# Fitting a nanobody to a plasmid stabilization protein

A phenylalanine on one of the target's helices offers a broad, nonpolar ring to any approaching binder. It belongs to a plasmid stabilization protein from unclassified Acidobacteriota, and the sequence used here may be a single domain.

Target: MNVSEPASLELTEAVRWYEERRPGWGSRLFDSVTDALTLIEAYSEIGSVRQGPFSARQFRVRGFPYVIVYRVRSDDIYVVAVAHTSRRPGYWSHRD

Starting nanobody: EVQLVESGGGLVQAGGSLRLSCVASGILSRNSLLAWYRQPPGNERDWVATIFLSSTVYADSVKGRFTVSRDNAKNTLYLQMNSLEPEDTATYYCWDLNRRIWGQGTLVTVSS

Computed backbone of the complex, before any changes:
Amino acid sequence: MNVSEPASLELTEAVRWYEERRPGWGSRLFDSVTDALTLIEAYSEIGSVRQGPFSARQFRVRGFPYVIVYRVRSDDIYVVAVAHTSRRPGYWSHRD
Amino acid sequence: EVQLVESGGGLVQAGGSLRLSCVASGILSRNSLLAWYRQPPGNERDWVATIFLSSTVYADSVKGRFTVSRDNAKNTLYLQMNSLEPEDTATYYCWDLNRRIWGQGTLVTVSS
């Protein structure tokens, strides 16, 4: 499993944002993200297929307004985004 | 149970390089979110860089000059700092989000 640079930055910003508001909440977000990534690695087709030019899948992060956007590649899973649900759908579609 | 110990700080002239190390006393999870922060004298602690799995991200002020890496066999996080500037003067801390622990810090002083 590989995480894109934009997705890693989005995760970092989300963790910092929650931790700044309340100590420990960045860790809770990260635990929920890690749980989601573990499920995706075990069950790569668990996420909902997104409409668009690429076969991206979307899986929610439990308890937080984030989704994991990922692609299943021949050799691995590629995390395209850690997307806040308030953001414009498909804003990540140019990421490779 | 787990402690983080930074080392490699010191005095260096502007334009120089240093490599910081952060050694964990326990096994670092491959899924740990690990970061470097720095606290300039009399200022707040600022985020520098993060590593998660194989992905690395940097603050704009250090991008292209600093490189974060880790060696899981040695339980060590590294920060390679190149083209150092006096504004990089700070105490540098490593941070493990999963365990919510900080190292004790290592001082970097960049003289002009």

Every structure and change in binding described here is predicted, and none is measured. Numbering runs sequentially along each chain rather than following an antibody scheme.

The target's ring is F30, and the nanobody starts with all three binding loops, CDR1, CDR2 and CDR3, touching the target. Each step makes one replacement in the nanobody and compares the result with the reference, the best design so far.

## 1. L97→R

What happens when L97→R puts a positive charge in CDR3? Predicted binding is weaker. The leucine rests against target V15, S27 and F30, and its backbone forms a hydrogen bond with S27. With arginine, the model cannot place the nanobody reliably, perhaps because this largely nonpolar patch offers little to a charge.

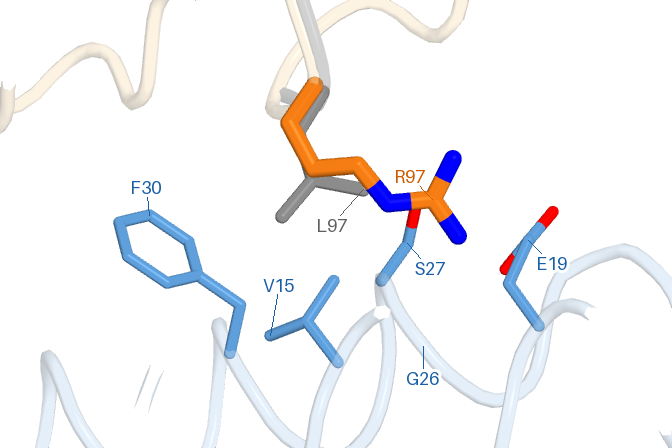
L97→R overlaid on the earlier pose, with the old side chain gray, the new one orange, and target residues including V15, S27 and F30 blue. Throughout, dashed lines are the polar contacts of just the one model drawn; the discussion ignores those that don't recur across predictions.

## 2. L33→G

How does removing a CDR1 side chain with L33→G affect the design? It scores far below the reference. Leucine lies against target L11 and F30, while the glycine variant has no dependable pose. Glycine probably leaves a gap beside these hydrophobic residues, and it may also loosen the loop.

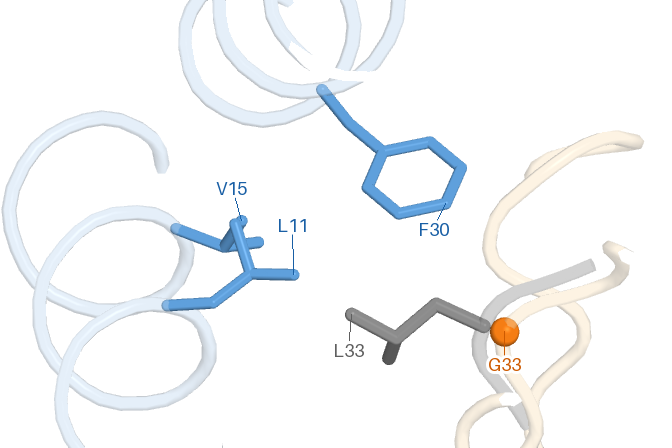
L33→G overlaid on the earlier pose, near target L11, V15 and F30.

## 3. L97→V

What does the shorter side chain of L97→V do in CDR3? Predicted affinity is much higher, and this design becomes the reference. Valine keeps the contacts with target V15, S27 and F30, including the backbone hydrogen bond. The nanobody shifts, its T50 gaining a hydrogen bond to target T12 and its W95 meeting target E19. Valine's compact shape, branched next to the backbone, may let the whole surface settle more closely.

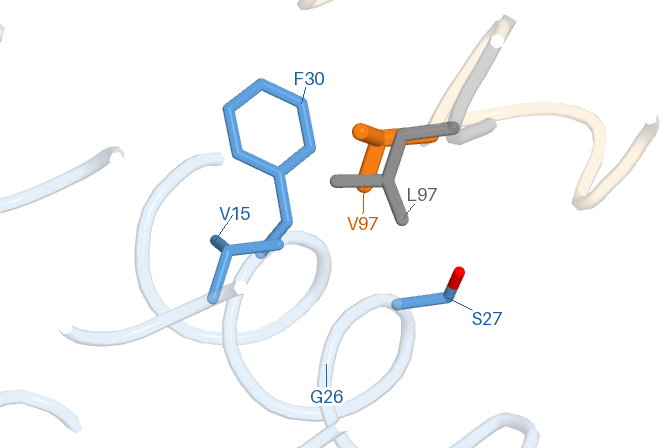
L97→V beside target V15, G26, S27 and F30.

## 4. S55→T

Does the methyl group added by S55→T matter in CDR2? The variant is a better predicted binder and is carried forward. Serine forms a hydrogen bond with target S8. Threonine bonds instead to the backbone of target V3 and nestles against E5 and S8, although the nanobody's S54 loses its bond to target N2. Combining a hydroxyl with a little more bulk seems to suit this spot.

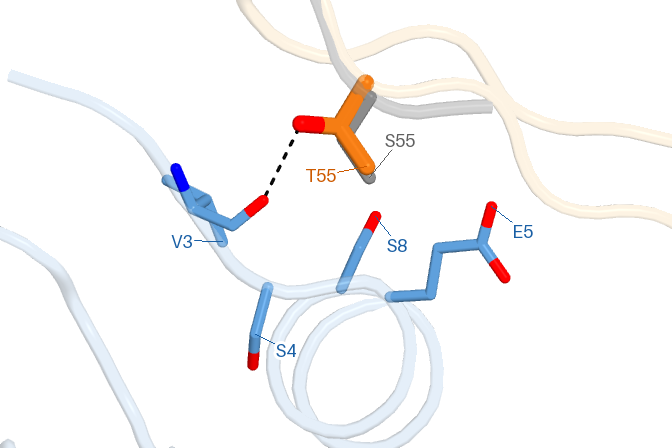
S55→T among target V3, S4, E5 and S8.

## 5. T50→D

What follows when T50→D brings a negative charge into CDR2? The design is less likely to bind, by the model. Aspartate forms a salt bridge with target R16 and still touches T12, but threonine's hydrogen bond to T12 is gone. The nanobody's framework W47 also loses target L9 and T12, while its L33 and F52 rearrange their contacts. The new charge pair apparently does not repay these losses.

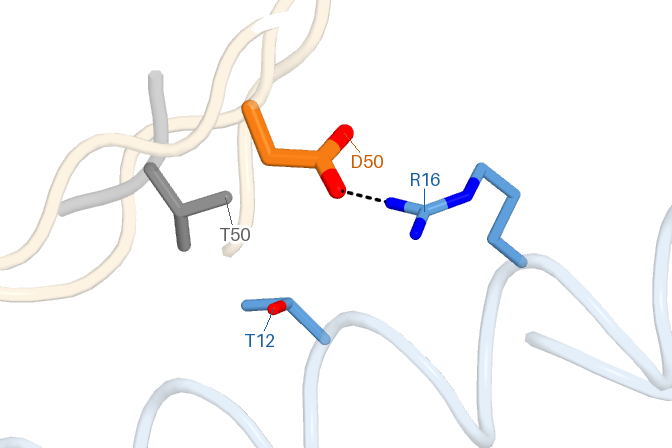
T50→D with target T12 and R16.

## 6. V97→I

How does CDR3 respond to the extra carbon of V97→I? Predicted binding is essentially unchanged, so valine stays. Isoleucine keeps the contacts with target S27 and F30 and reaches V15, while the nanobody's W95 loses target E19. Both valine and isoleucine branch next to the backbone, which may be their advantage over leucine.

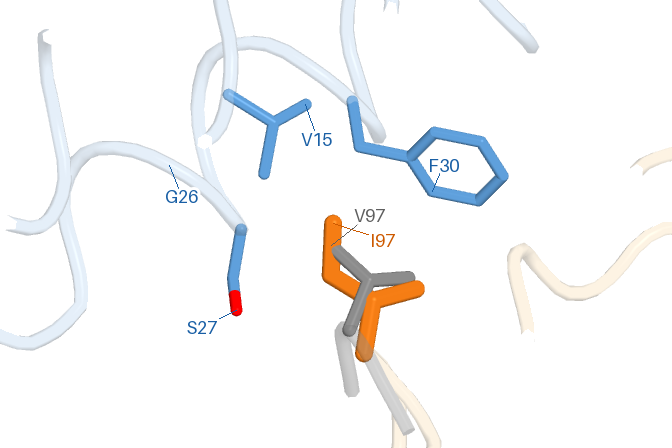
V97→I beside target V15, G26, S27 and F30.

## 7. F52→Y

What difference does the hydroxyl of F52→Y make in CDR2? Predicted affinity is far lower. Phenylalanine sits among target V3, L11, F30 and L37. Tyrosine keeps L11 and F30 and picks up T12, but loses V3 and L37. Other contacts move too, with the nanobody's W47 leaving target L9 and T12. A polar tip probably fits badly in this oily cluster and displaces the ring.

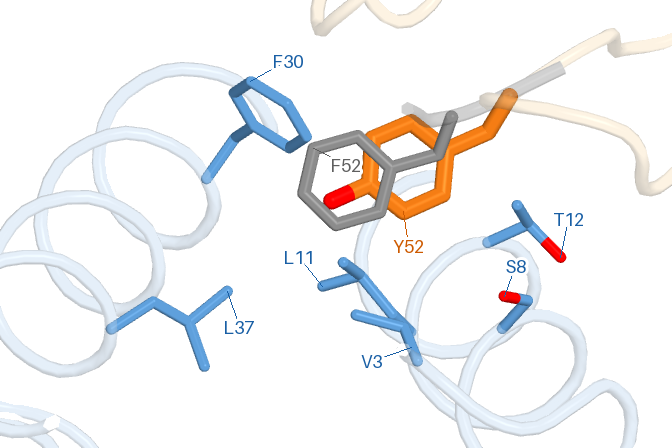
F52→Y amid target V3, L11, T12, F30 and L37.

## 8. V57→I

Where does lengthening a CDR2 side chain with V57→I leave the design? It scores below the reference. Valine and isoleucine both touch target E5, S8 and L9, so the contacts do not explain the drop.

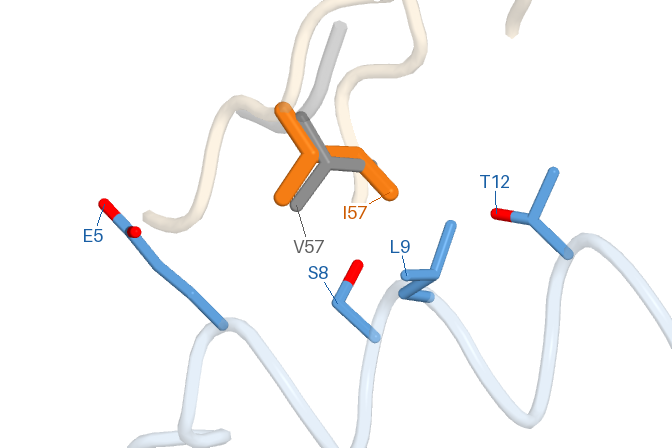
V57→I against target E5, S8, L9 and T12.

## 9. V97→T

What happens when V97→T exchanges a methyl for a hydroxyl in CDR3? The variant is a much poorer predicted binder. Valine lies against target S27 and F30, but the threonine design yields no trustworthy pose. Since the two side chains are nearly the same shape, the position seems to need nonpolar character as well as branching.

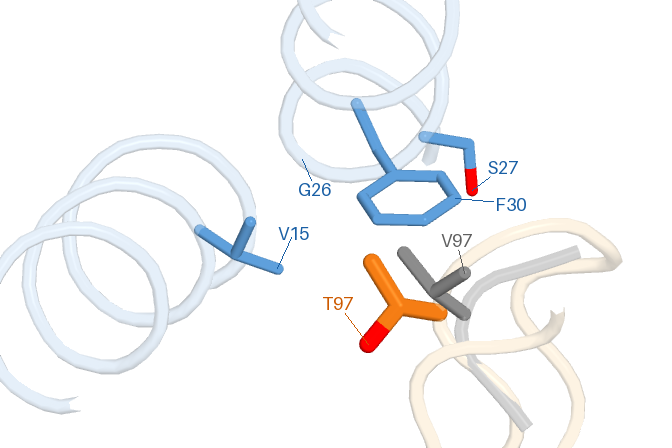
V97→T overlaid on the earlier pose, near target V15, S27 and F30.

## 10. V97→R

How does arginine fare in CDR3 of the present reference, as V97→R? Predicted binding is far weaker. Valine's fit against target S27 and F30 gives way to an uncertain placement of the nanobody. As in step 1, a long, charged side chain appears ill suited to this patch.

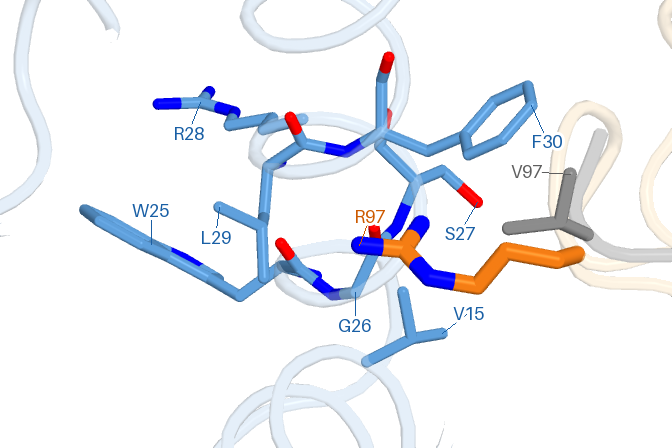
V97→R overlaid on the earlier pose, near target V15, S27, R28 and F30.

## 11. S32→H

What comes of introducing a ring into CDR1 with S32→H? This design is more likely to bind, by the model, and takes over as the reference. Serine only grazes target F30, and histidine makes no lasting contact with the target. The nanobody's neighboring L33, however, gains contact with target V15. The benefit may be indirect, perhaps through the shape of the loop.

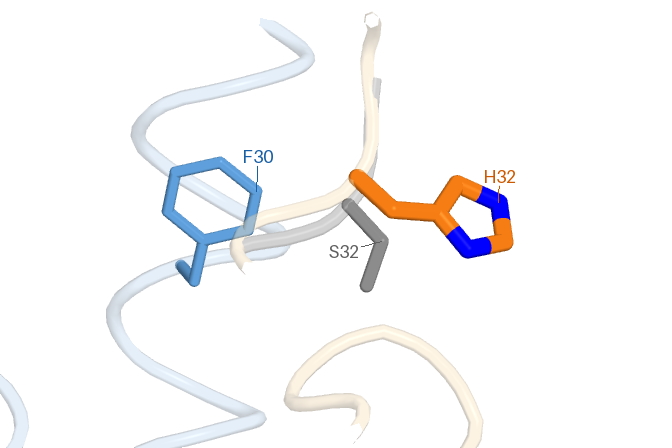
S32→H near target F30.

## 12. L33→F

How does the larger, aromatic side chain of L33→F sit in CDR1? It scores about level with the reference, and leucine remains. Leucine touches target V15 and F30, whereas phenylalanine touches L11, T12 and F30. The nanobody's R30 and L53 gain contacts at the start of the target chain, but its F52 loses target V3. Together with step 2, this suggests that hydrophobic bulk matters here more than exact shape.

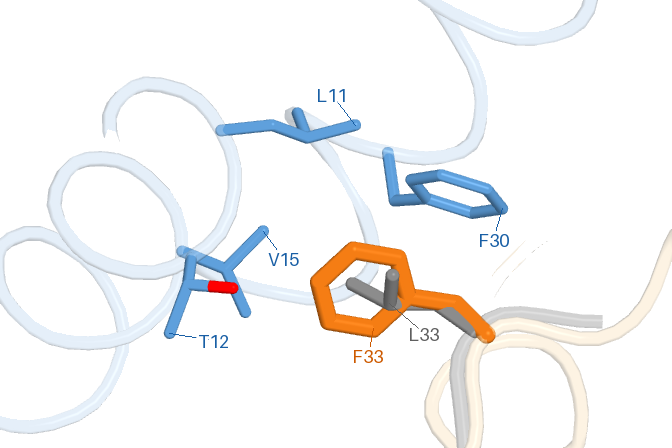
L33→F with target L11, T12, V15 and F30.

## 13. S54→Q

What does the longer polar side chain of S54→Q change in CDR2? Predicted affinity hardly moves, so serine is kept. In the current reference, serine again forms a hydrogen bond with target N2, which glutamine merely brushes. The nanobody's L53 gains contact with target N2 and V3, possibly making up the difference.

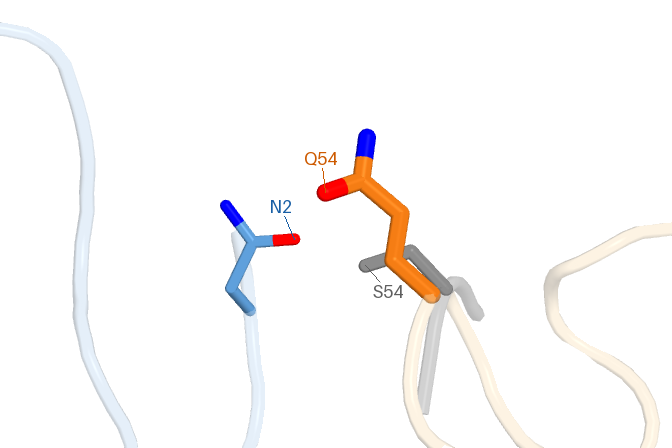
S54→Q beside target N2.

## 14. T55→I

What happens when T55→I makes this CDR2 side chain larger and nonpolar? The design scores far below the reference. Threonine bonds to the backbone of target V3 and leans on E5, while the isoleucine variant finds no convincing pose. Serine and threonine both make a hydrogen bond here, so the missing hydroxyl is a likely cause, though crowding may contribute.

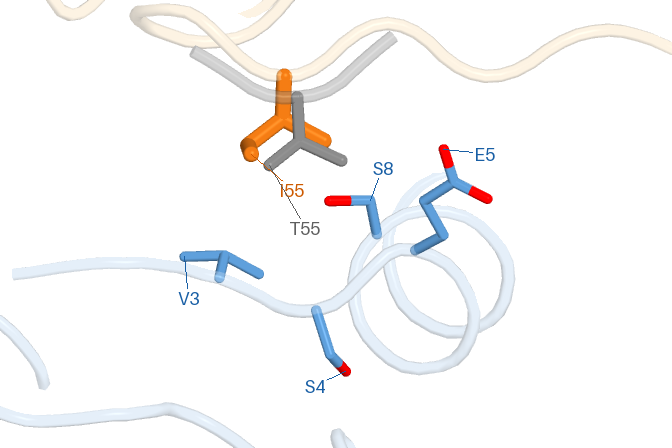
T55→I with target V3, S4, E5 and S8.

## 15. R100→G

How does the design respond when R100→G removes a CDR3 side chain? It is much less likely to bind, by the model. Arginine lies along target S27 and forms a salt bridge with D31. Glycine can supply neither the surface nor the charge, which may be why the complex cannot be modelled reliably.

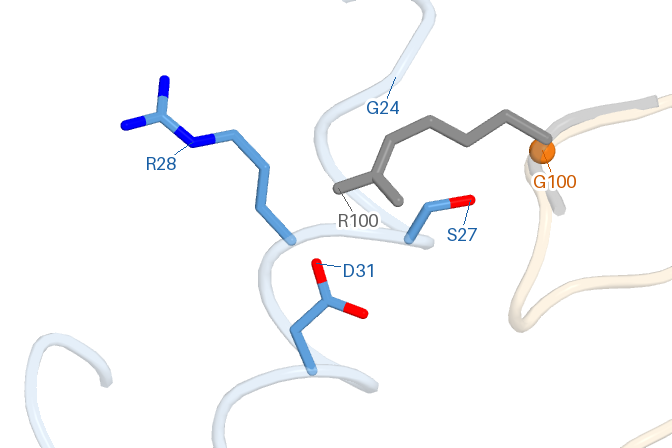
R100→G overlaid on the earlier pose, near target S27, R28 and D31.

## 16. R100→N

What about a neutral, polar side chain at the same position, R100→N? Predicted binding is again much weaker, with no settled pose. Asparagine can form hydrogen bonds, but it is shorter than arginine and cannot make a salt bridge with target D31. Reach, positive charge or both seem necessary, and these two replacements cannot separate them.

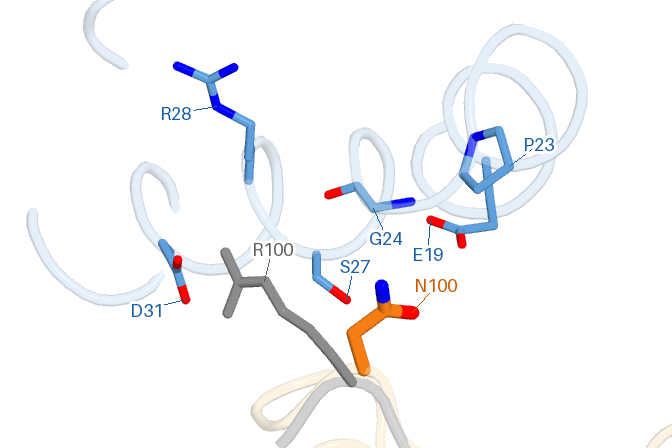
R100→N overlaid on the earlier pose, near target G24, S27, R28 and D31.

## 17. T56→V

Does exchanging a hydroxyl for a methyl with T56→V matter in CDR2? The variant is a comparable predicted binder, and threonine stays. Either side chain only skims target E5, and the nanobody's L53 gains a contact with target N2. Position 56 is probably too peripheral for its polarity to count for much.

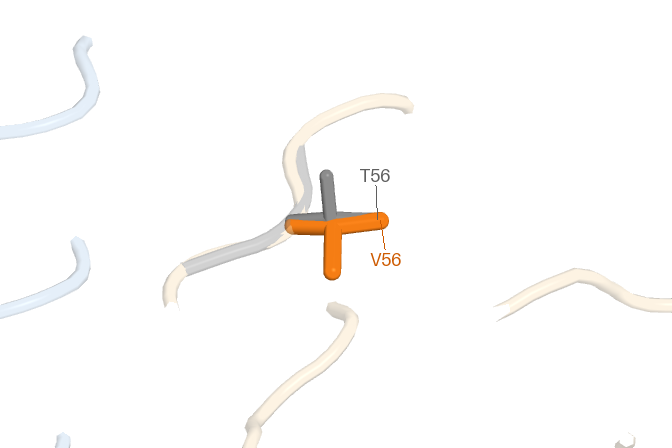
T56→V, with no target residue close enough to be drawn.

## 18. L53→E

What follows from placing an acid in CDR2 with L53→E? Predicted affinity is much lower. Leucine rests on target M1, whereas the glutamate variant adopts a different pose, with its new negative charge close to target E5. Losing a nonpolar contact and bringing like charges together may both contribute.

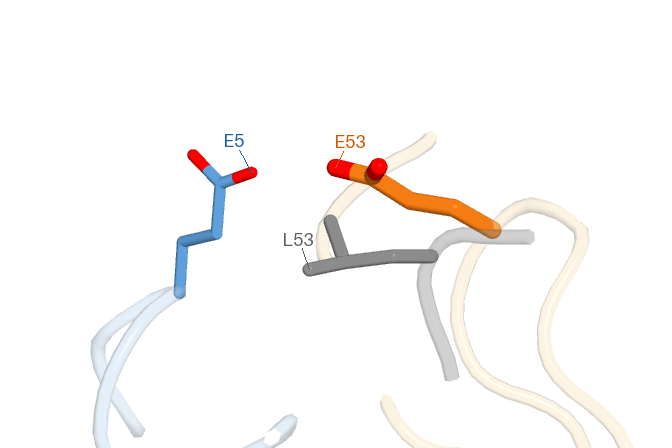
L53→E near target E5, with the old binder overlaid on the new pose.

## 19. V57→I

How does V57→I fare in CDR2 now that the nanobody carries H32? It is a far poorer predicted binder than the reference. Once more, both side chains touch target E5, S8 and L9, leaving the decline unexplained. The space might be too tight for another carbon.

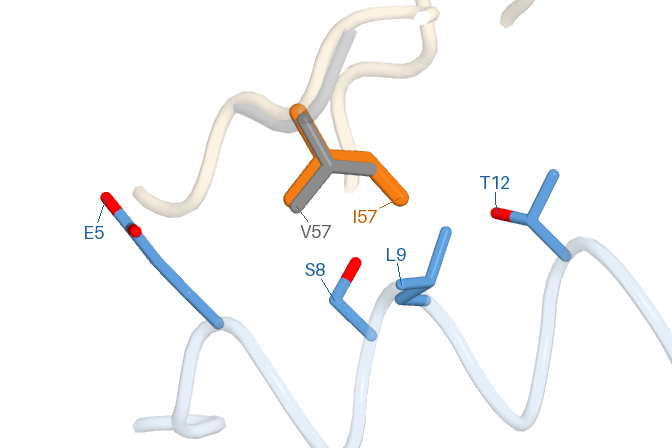
V57→I beside target E5, S8, L9 and T12.

## What this target wants

The best design overall comes from step 11 and carries L97→V, S55→T and S32→H. It scores far above the starting nanobody, and its interface is predicted with confidence.

Final nanobody: EVQLVESGGGLVQAGGSLRLSCVASGILSRNHLLAWYRQPPGNERDWVATIFLSTTVYADSVKGRFTVSRDNAKNTLYLQMNSLEPEDTATYYCWDVNRRIWGQGTLVTVSS

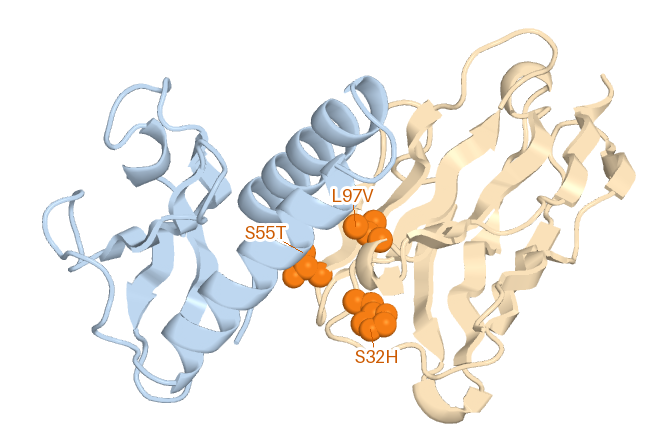
The final complex, with the target pale blue, the nanobody pale orange and the side chains that differ from the start as orange spheres.

The predictions favor a nonpolar core around target F30. On the nanobody, that means phenylalanine at 52, which also reaches target V3, L11 and L37, leucine or phenylalanine at 33, and valine or isoleucine at 97, near target V15 and S27. The nanobody's W47, W95 and N98 add contacts, though no replacement tests them.

Around that core, the model prefers specific polar partners: the nanobody's T50 for target T12, its T55 for the backbone of target V3, and its R100 for target D31. It also favors valine at nanobody position 57, leucine at 53 and, apparently indirectly, histidine at 32. Positions 54 and 56 tolerate the replacements tried.

The predictions argue against polar or charged side chains at nanobody position 97, a hydroxyl on the ring at 52, glycine at 33, acids at 50 or 53, isoleucine at 55 or 57, and a short, uncharged residue at 100.